Target, the flagellar assembly factor FliW from the FCB group of bacteria: MKIKNSQFGEIEFDDEMILSFPNGIIGFEELKKFIIVEDEECKPFRWLFSIDEPEIGFAVLEPTFVIENYYQRIGFDPQIFALFTIVTLNRDILKISVNLKAPIVIDKLKKLGKQIILDDPELEVTHQLFT

Starting binder, a nanobody of 121 residues: QVQLQESGGGVVGPGGSLRLACAFSGRTSDIILYAWFRQTPGEERDFVAAIFWAGGATSYGDFVEGRFTITRDNAKNTVNLQMNFLKPEDTADYYCAASKRFTRLSDMDYWGQGTQVTVSS

Folding the sequences together gives this model.
Amino acid sequence: MKIKNSQFGEIEFDDEMILSFPNGIIGFEELKKFIIVEDEECKPFRWLFSIDEPEIGFAVLEPTFVIENYYQRIGFDPQIFALFTIVTLNRDILKISVNLKAPIVIDKLKKLGKQIILDDPELEVTHQLFT
Amino acid sequence: QVQLQESGGGVVGPGGSLRLACAFSGRTSDIILYAWFRQTPGEERDFVAAIFWAGGATSYGDFVEGRFTITRDNAKNTVNLQMNFLKPEDTADYYCAASKRFTRLSDMDYWGQGTQVTVSS
């Protein structure tokens, strides 16, 4: 299967790569199916692209790059779940941030994703990656 | 192991231009940030510019005031600093640095040996 977008051109994927988001992502609740794409020029970021609207995607970062024990802190087993945080990009390094408060949670076996909102007051929506 | 080597320093008159290059080699595939710093004797190191690997976002120290531009040259494995409208206050040793971590811009993992820039009055 293939999608095409202006950022990566043609992207090939198989059924095993498809992530179902029954409730979408906040602000994009109608988008139900996504893939995660890796690109050497964008590491350690990855891209979460909508299959239905391939020009819509999110830069994401594994939260352990920011908080080493993030899985334990929010109570998710890394054997079962993969966690990602949405990155807000900016041309100014000091304005690049990640949303530690509303991670994306993926059940690796079921291929199901959701975005959750955490109660922890120390986890910020706009956490700077560089200071 | 990462090696950084600066070049392009020298002497120039006020208002002149110089282009510094930082050649990087070794295990560089997981570097996320390259930067330039400068230092005058007896003072703390000043942040000059940084460029982030992903997407090429940049940051500049306030004193740069739009005069310097940091860029990457992937074909040559270099990070370059174009310095224009140089002032005597820009006289310093200039250092290339790199990091594999999301961190404070002052906290770099790897450092070059430096190249001297002198702006004569």

The site on FliW consists mostly of loops, around Pro44, Arg91 and the C-terminal Leu129, Phe130 and Thr131. Helices contribute Phe65, Ile93 and Leu94, and a strand contributes Leu61. The nanobody meets this surface with its binding loops, CDR1, CDR2 and CDR3. Its residues are numbered sequentially, not by an antibody scheme.

All structures and outcomes here are computed predictions, untested by experiment. Each variant is made from, and compared with, the baseline, meaning the best design so far. Substitutions are always in the binder.

## Variant 1: position 103

Q: Is p.Thr103Tyr predicted to enhance affinity, reduce it or leave it unchanged?

A: To reduce it greatly. In CDR3, Thr103 makes a backbone-to-backbone hydrogen bond with target Thr131. Tyrosine bonds to the backbone of target Leu129 instead, and binder Arg104 loses its contact with Thr131. The bulky ring may shift the loop along the target's tail. The starting design remains the baseline.

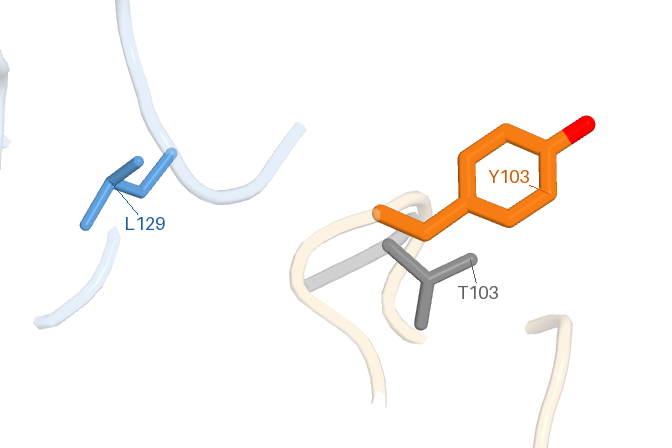
Close-up of p.Thr103Tyr, with the old side chain in gray, the new one in orange and target Leu129 in blue. Dashes in these pictures mark polar contacts in a single prediction; the discussion ignores those that don't recur across predictions.

## Variant 2: position 104

Q: Would p.Arg104Tyr compromise the binder's hold on the target?

A: Yes, the predicted hold weakens, and the baseline stays. Both side chains rest against target Thr131 from CDR3, so the contacts do not explain the loss.

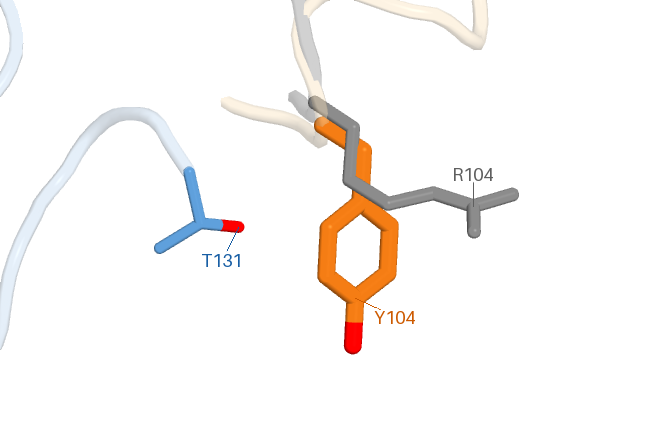
The p.Arg104Tyr substitution beside target Thr131.

## Variant 3: position 104

Q: Would p.Arg104Gln tighten or loosen the grip?

A: Neither, according to the prediction, so it is not kept. Glutamine only grazes target Thr131, where arginine packs against it. This suggests that neither that packing nor the positive charge is essential.

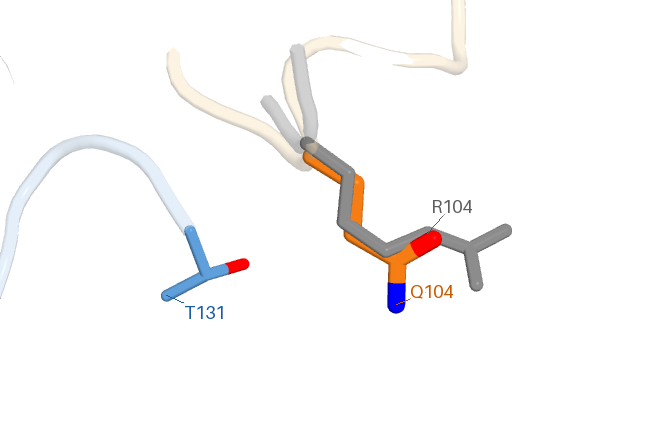
The p.Arg104Gln substitution beside target Thr131.

## Variant 4: positions 58 and 103

Q: Will p.Thr58Phe with p.Thr103Trp let the binder engage more strongly?

A: No, far less strongly in the model, and both are dropped. In CDR2, residue 58 keeps its backbone hydrogen bonds with target Arg91 and Ile93. Residue 103 switches its backbone partner from target Thr131 to Leu129, and binder Arg104 again leaves Thr131. The resemblance to p.Thr103Tyr suggests trouble with large rings at 103, though the two substitutions are not separated.

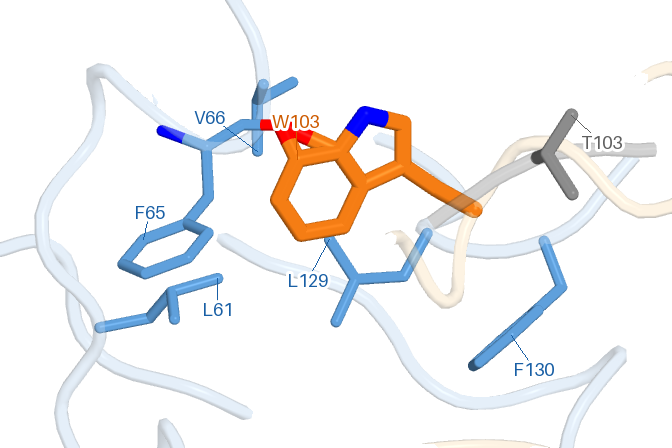
The p.Thr103Trp substitution with target Leu61, Phe65, Val66, Leu129 and Phe130.

## Variant 5: position 33

Q: After p.Leu33Val, how well does the nanobody bind?

A: About as well as before, the model predicts. Valine preserves this CDR1 position's contact with target Phe130, and binder Leu105 gains one with target Ile93. A shorter hydrophobic side chain seems adequate, but the baseline keeps leucine.

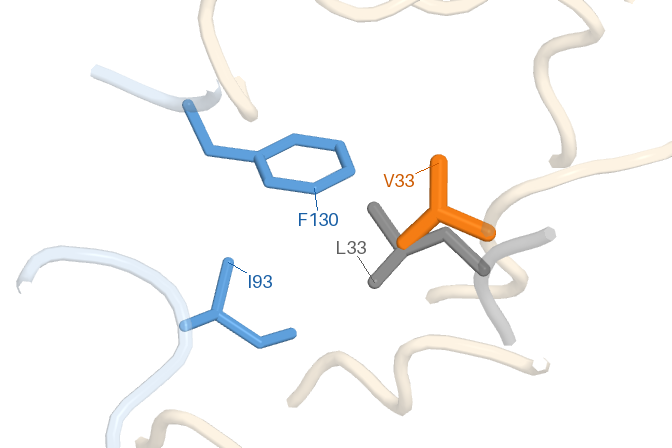
The p.Leu33Val substitution with target Ile93 and Phe130.

## Variant 6: position 58

Q: Does p.Thr58Ser damage the interface?

A: No, binding is expected to hold at about the same level. The hydrogen bonds to target Arg91 and Ile93 persist, plausibly because they join backbones and do not need threonine's methyl group. A new salt bridge from binder Arg72 to target Glu41 brings no evident net gain, and the baseline is unchanged.

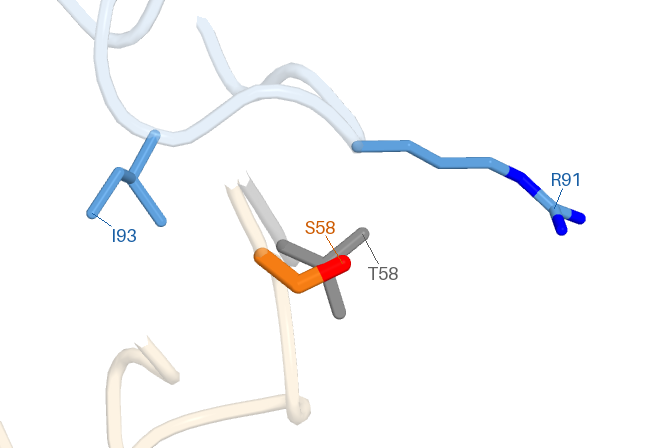
The p.Thr58Ser substitution with target Arg91 and Ile93.

## Variant 7: positions 50 and 102

Q: Is p.Ala50Val with p.Phe102Trp affinity-enhancing, affinity-reducing or neutral?

A: Strongly affinity-reducing, by prediction, so neither is kept. In the baseline, Ala50 in CDR2 hardly reaches target Ile93, while Phe102 in CDR3 nestles among target Pro44, Phe45, Leu61, Phe65, Leu129 and Phe130. The variant cannot be reliably placed on the target. Tryptophan may overfill that hydrophobic pocket, but either substitution could be responsible.

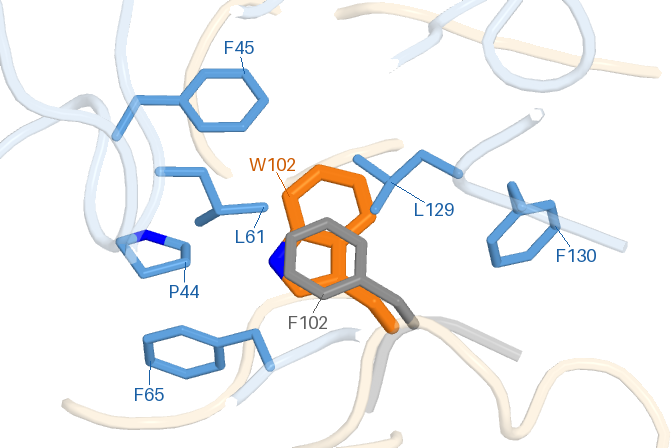
The p.Phe102Trp substitution with target Pro44, Phe45, Leu61, Phe65, Leu129 and Phe130.

## Variant 8: position 59

Q: Is p.Ser59Leu likely to compromise the hold?

A: Yes, the computed hold is much weaker, and serine stays. Ser59 in CDR2 lies against target Ile93. Leucine also reaches target Leu94, but binder Leu105 loses its packing with target Leu94 and Phe130. The added bulk appears to compete with CDR3 for the same surface.

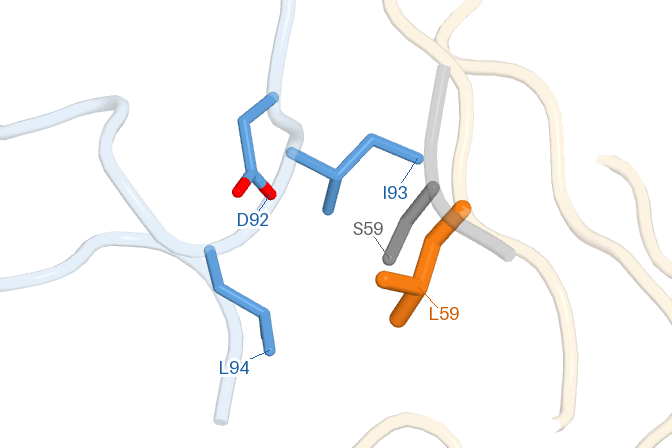
The p.Ser59Leu substitution with target Asp92, Ile93 and Leu94.

## Variant 9: position 102

Q: Would p.Phe102Tyr tighten or loosen the grip?

A: Loosen it, the model predicts, so phenylalanine stays. Tyrosine retains contact with target Pro44, Phe65, Leu129 and Phe130 but loses Phe45 and Leu61. Its hydroxyl probably suits this nonpolar pocket poorly, since burying a polar group without a partner is costly.

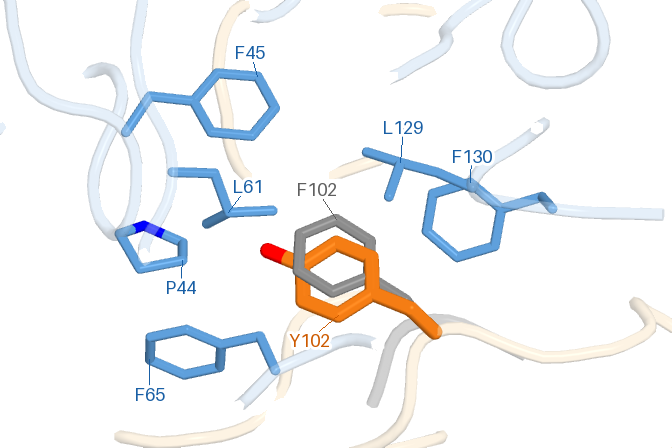
The p.Phe102Tyr substitution with target Pro44, Phe45, Leu61, Phe65, Leu129 and Phe130.

## Variant 10: position 29

Q: Will p.Ser29Asn make the binder engage more strongly?

A: No, about as strongly in the prediction, and it is set aside. Ser29 in CDR1 has a backbone hydrogen bond to target Lys43, whereas asparagine finds no lasting partner. Target Glu41 gains a salt bridge with binder Arg72 and a hydrogen bond with binder Asn74, which may offset the loss.

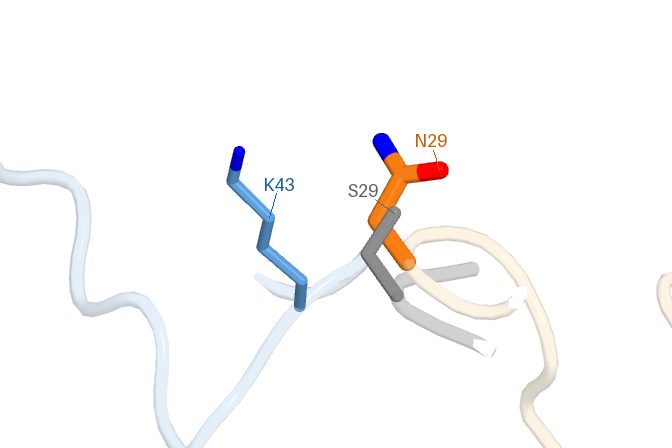
The p.Ser29Asn substitution with target Lys43.

## Variant 11: positions 102 and 105

Q: After p.Phe102Ser and p.Leu105Tyr, how well does the nanobody bind?

A: It is predicted to bind far less well, and the baseline stands. Phe102 normally fills the pocket, while its CDR3 neighbor Leu105 contacts target Leu94 and Phe130 and bonds backbone to backbone with Thr131. No dependable bound arrangement emerges for the variant. Serine may leave a cavity and tyrosine may crowd its surroundings, but their separate effects are unknown.

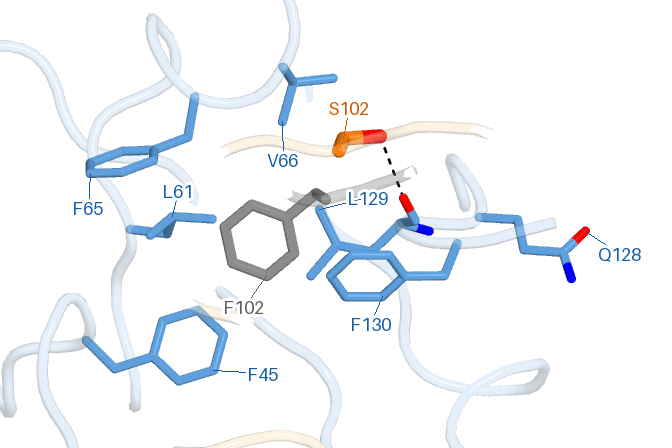
The p.Phe102Ser substitution with target residues including Phe45, Leu61, Phe65, Leu129 and Phe130.

## Variant 12: positions 30 and 105

Q: Do p.Asp30Leu and p.Leu105Lys together damage the interface?

A: Yes, predicted binding suffers badly, and both are discarded. Asp30 in CDR1 only brushes target Lys43, and leucine there makes no stable contact. Lys105 touches target Phe130 and Thr131 and hydrogen bonds to the latter's backbone, but loses Leu94.

The wider interface shifts too. Target Phe130 exchanges binder Phe52 and Phe102 for Phe47 and Ala50, binder Ala54 leaves target Cys42, and binder Ser59 bonds to target Asp92. A charge on a hydrophobic patch could cause this, though lysine is not tried alone.

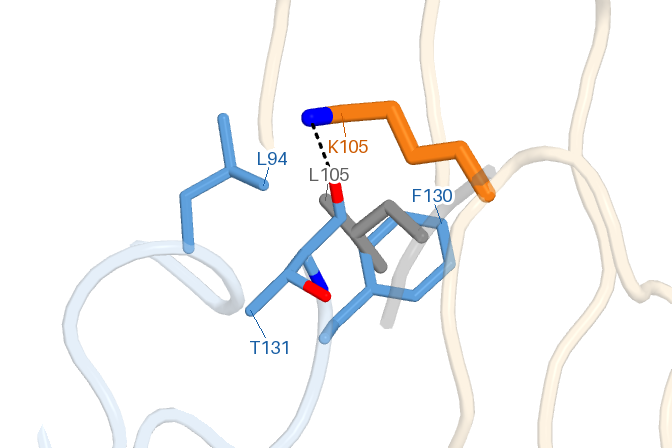
The p.Leu105Lys substitution with target Leu94, Phe130 and Thr131, the old binder superimposed on the new pose.

## Variant 13: position 103

Q: How would you categorize the effect of p.Thr103Gly on affinity?

A: Affinity-enhancing, by prediction, and this becomes the baseline. Glycine keeps the backbone bond with target Thr131 and adds one with Leu129, whereas the aromatic replacements trade one for the other. Having no side chain probably lets the loop lie closely along the target's tail. The gain comes although binder Phe102 loses contact with target Phe45, and binder Arg104 with target Thr131.

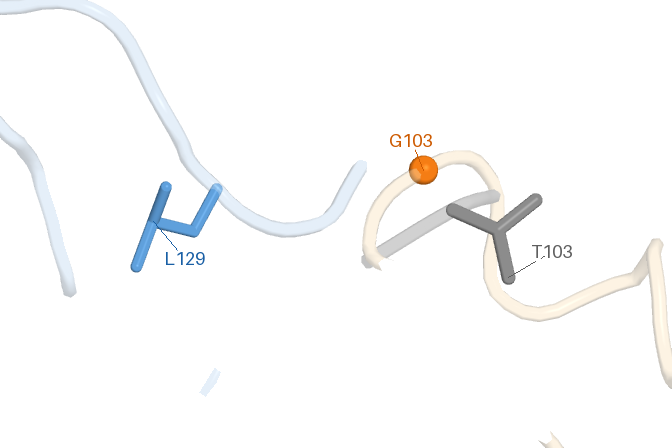
The p.Thr103Gly substitution beside target Leu129.

## Variant 14: position 102

Q: Would p.Phe102Leu compromise the hold?

A: Yes, the modelled hold weakens, and phenylalanine stays. Leucine still meets target Leu61, Leu129 and Phe130 but no longer Pro44 or Phe65. New contacts from binder Phe52 to target Pro44 and binder Trp53 to target Glu41 do not compensate. The pocket seems to need the ring's reach as well as its hydrophobicity.

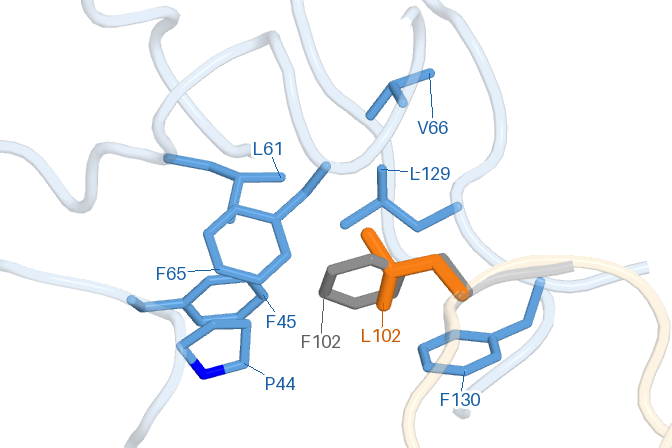
The p.Phe102Leu substitution with target residues including Pro44, Leu61, Phe65, Leu129 and Phe130.

## Variant 15: positions 33 and 58

Q: Would p.Leu33Met with p.Thr58Asn tighten or loosen the grip?

A: The pair is expected to loosen it and is not kept. Met33 holds on to target Phe130 and adds Ile93, Asn58 preserves the backbone bonds with target Arg91 and Ile93, and binder Phe102 regains target Phe45. These contacts leave the decline unexplained.

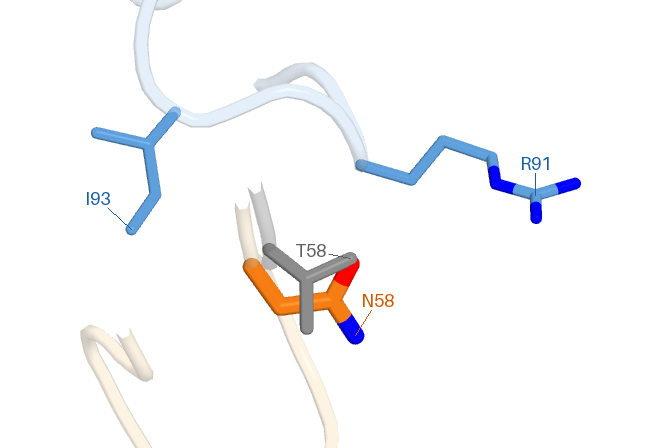
The p.Thr58Asn substitution with target Arg91 and Ile93.

## Variant 16: position 52

Q: Will p.Phe52Leu let the binder engage more strongly?

A: Yes, more strongly in the model, and it joins p.Thr103Gly in the baseline. This CDR2 position gives up target Ile96 but still packs against Phe45, Ile93 and Phe130. Binder Phe102 also recovers its contact with target Phe45. The smaller hydrophobic side chain may let neighboring groups settle together more comfortably.

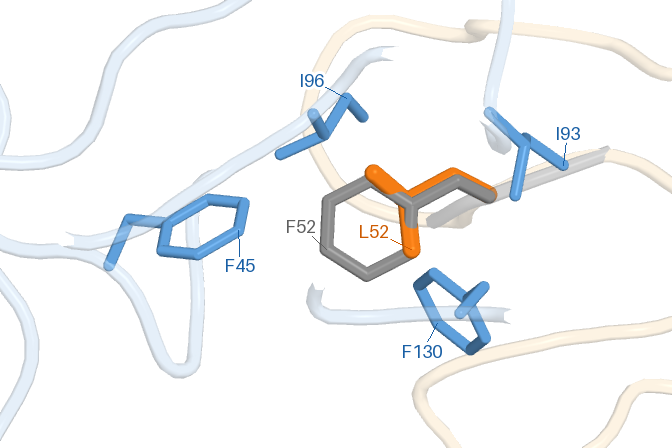
The p.Phe52Leu substitution with target Phe45, Ile93, Ile96 and Phe130.

## Variant 17: positions 55 and 57

Q: After p.Gly55Leu and p.Ala57Ser, how well does the nanobody bind?

A: Better than before, by prediction, and both CDR2 substitutions enter the baseline. Where Gly55 merely skims target Glu41, leucine lies against target Phe45 and Leu89. Ser57 retains alanine's contacts with target Arg91 and Ile93 and adds a hydrogen bond to the Asn90 backbone. Binder Ile32 loses contact with target Pro44. The gain could come from the added hydrophobic packing, the new bond or both.

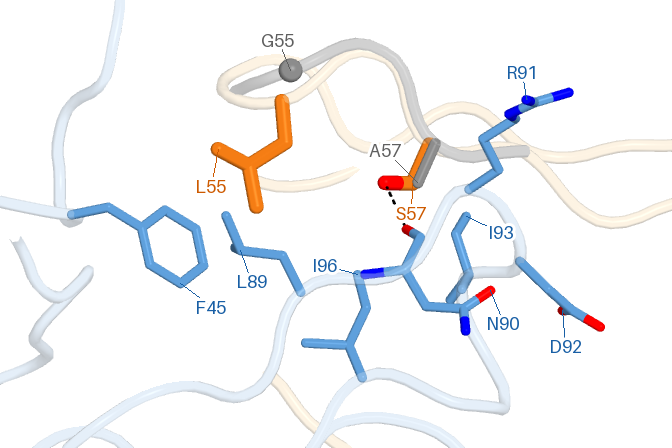
The p.Gly55Leu and p.Ala57Ser substitutions with target residues including Phe45, Leu89, Asn90, Arg91 and Ile93.

## Variant 18: position 51

Q: Can you tell whether p.Ile51Phe damages the interface?

A: Predicted binding holds about steady, and isoleucine stays. Either side chain at this CDR2 position makes only glancing contact with target Ile93, which may explain the indifference. Binder Leu52 loses target Phe45 without a clear net cost.

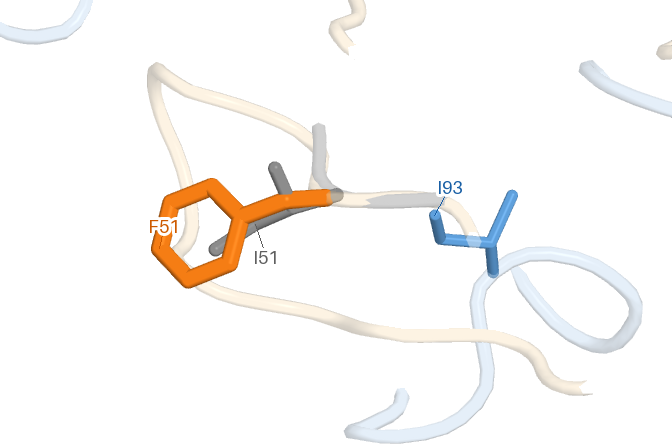
The p.Ile51Phe substitution with target Ile93.

## What the target favors

The best design is variant 17, which carries p.Phe52Leu, p.Gly55Leu, p.Ala57Ser and p.Thr103Gly. It is predicted to bind far better than the starting nanobody, with a confidently modelled interface.

Final sequence: QVQLQESGGGVVGPGGSLRLACAFSGRTSDIILYAWFRQTPGEERDFVAAILWALGSTSYGDFVEGRFTITRDNAKNTVNLQMNFLKPEDTADYYCAASKRFGRLSDMDYWGQGTQVTVSS

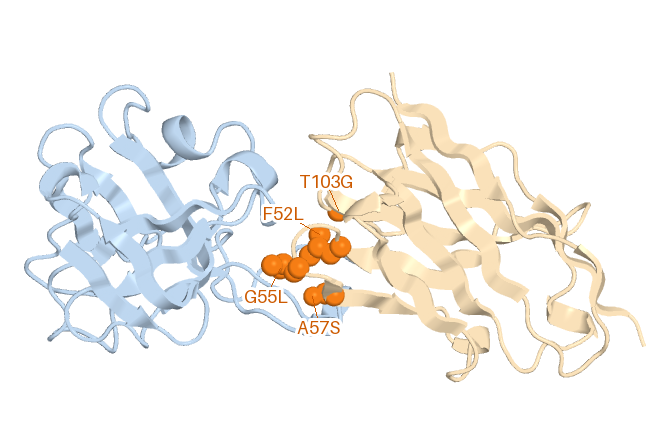
The final complex, with the target in pale blue, the binder in pale orange and the side chains that differ from the start as orange spheres.

In CDR3, the predictions favor phenylalanine at 102 for the hydrophobic pocket, glycine at 103 for backbone pairing with the target's tail, and leucine at 105 against target Leu94 and Phe130. In CDR2, they favor leucine over phenylalanine at 52, and leucine at 55 together with a small hydrogen-bonding serine at 57. Threonine or serine at 58 supports the backbone bonds to target Arg91 and Ile93, while leucine or valine at 33 in CDR1 covers target Phe130.

They argue against large aromatic rings at 103, tyrosine at 104, tyrosine or leucine at 102, and bulk at 59 that displaces binder Leu105. Tryptophan or serine at 102 and tyrosine or lysine at 105 also look risky, although they appear only in paired substitutions. Overall, the predictions favor hydrophobic side chains sized to their space, with room left for the two backbones to pair.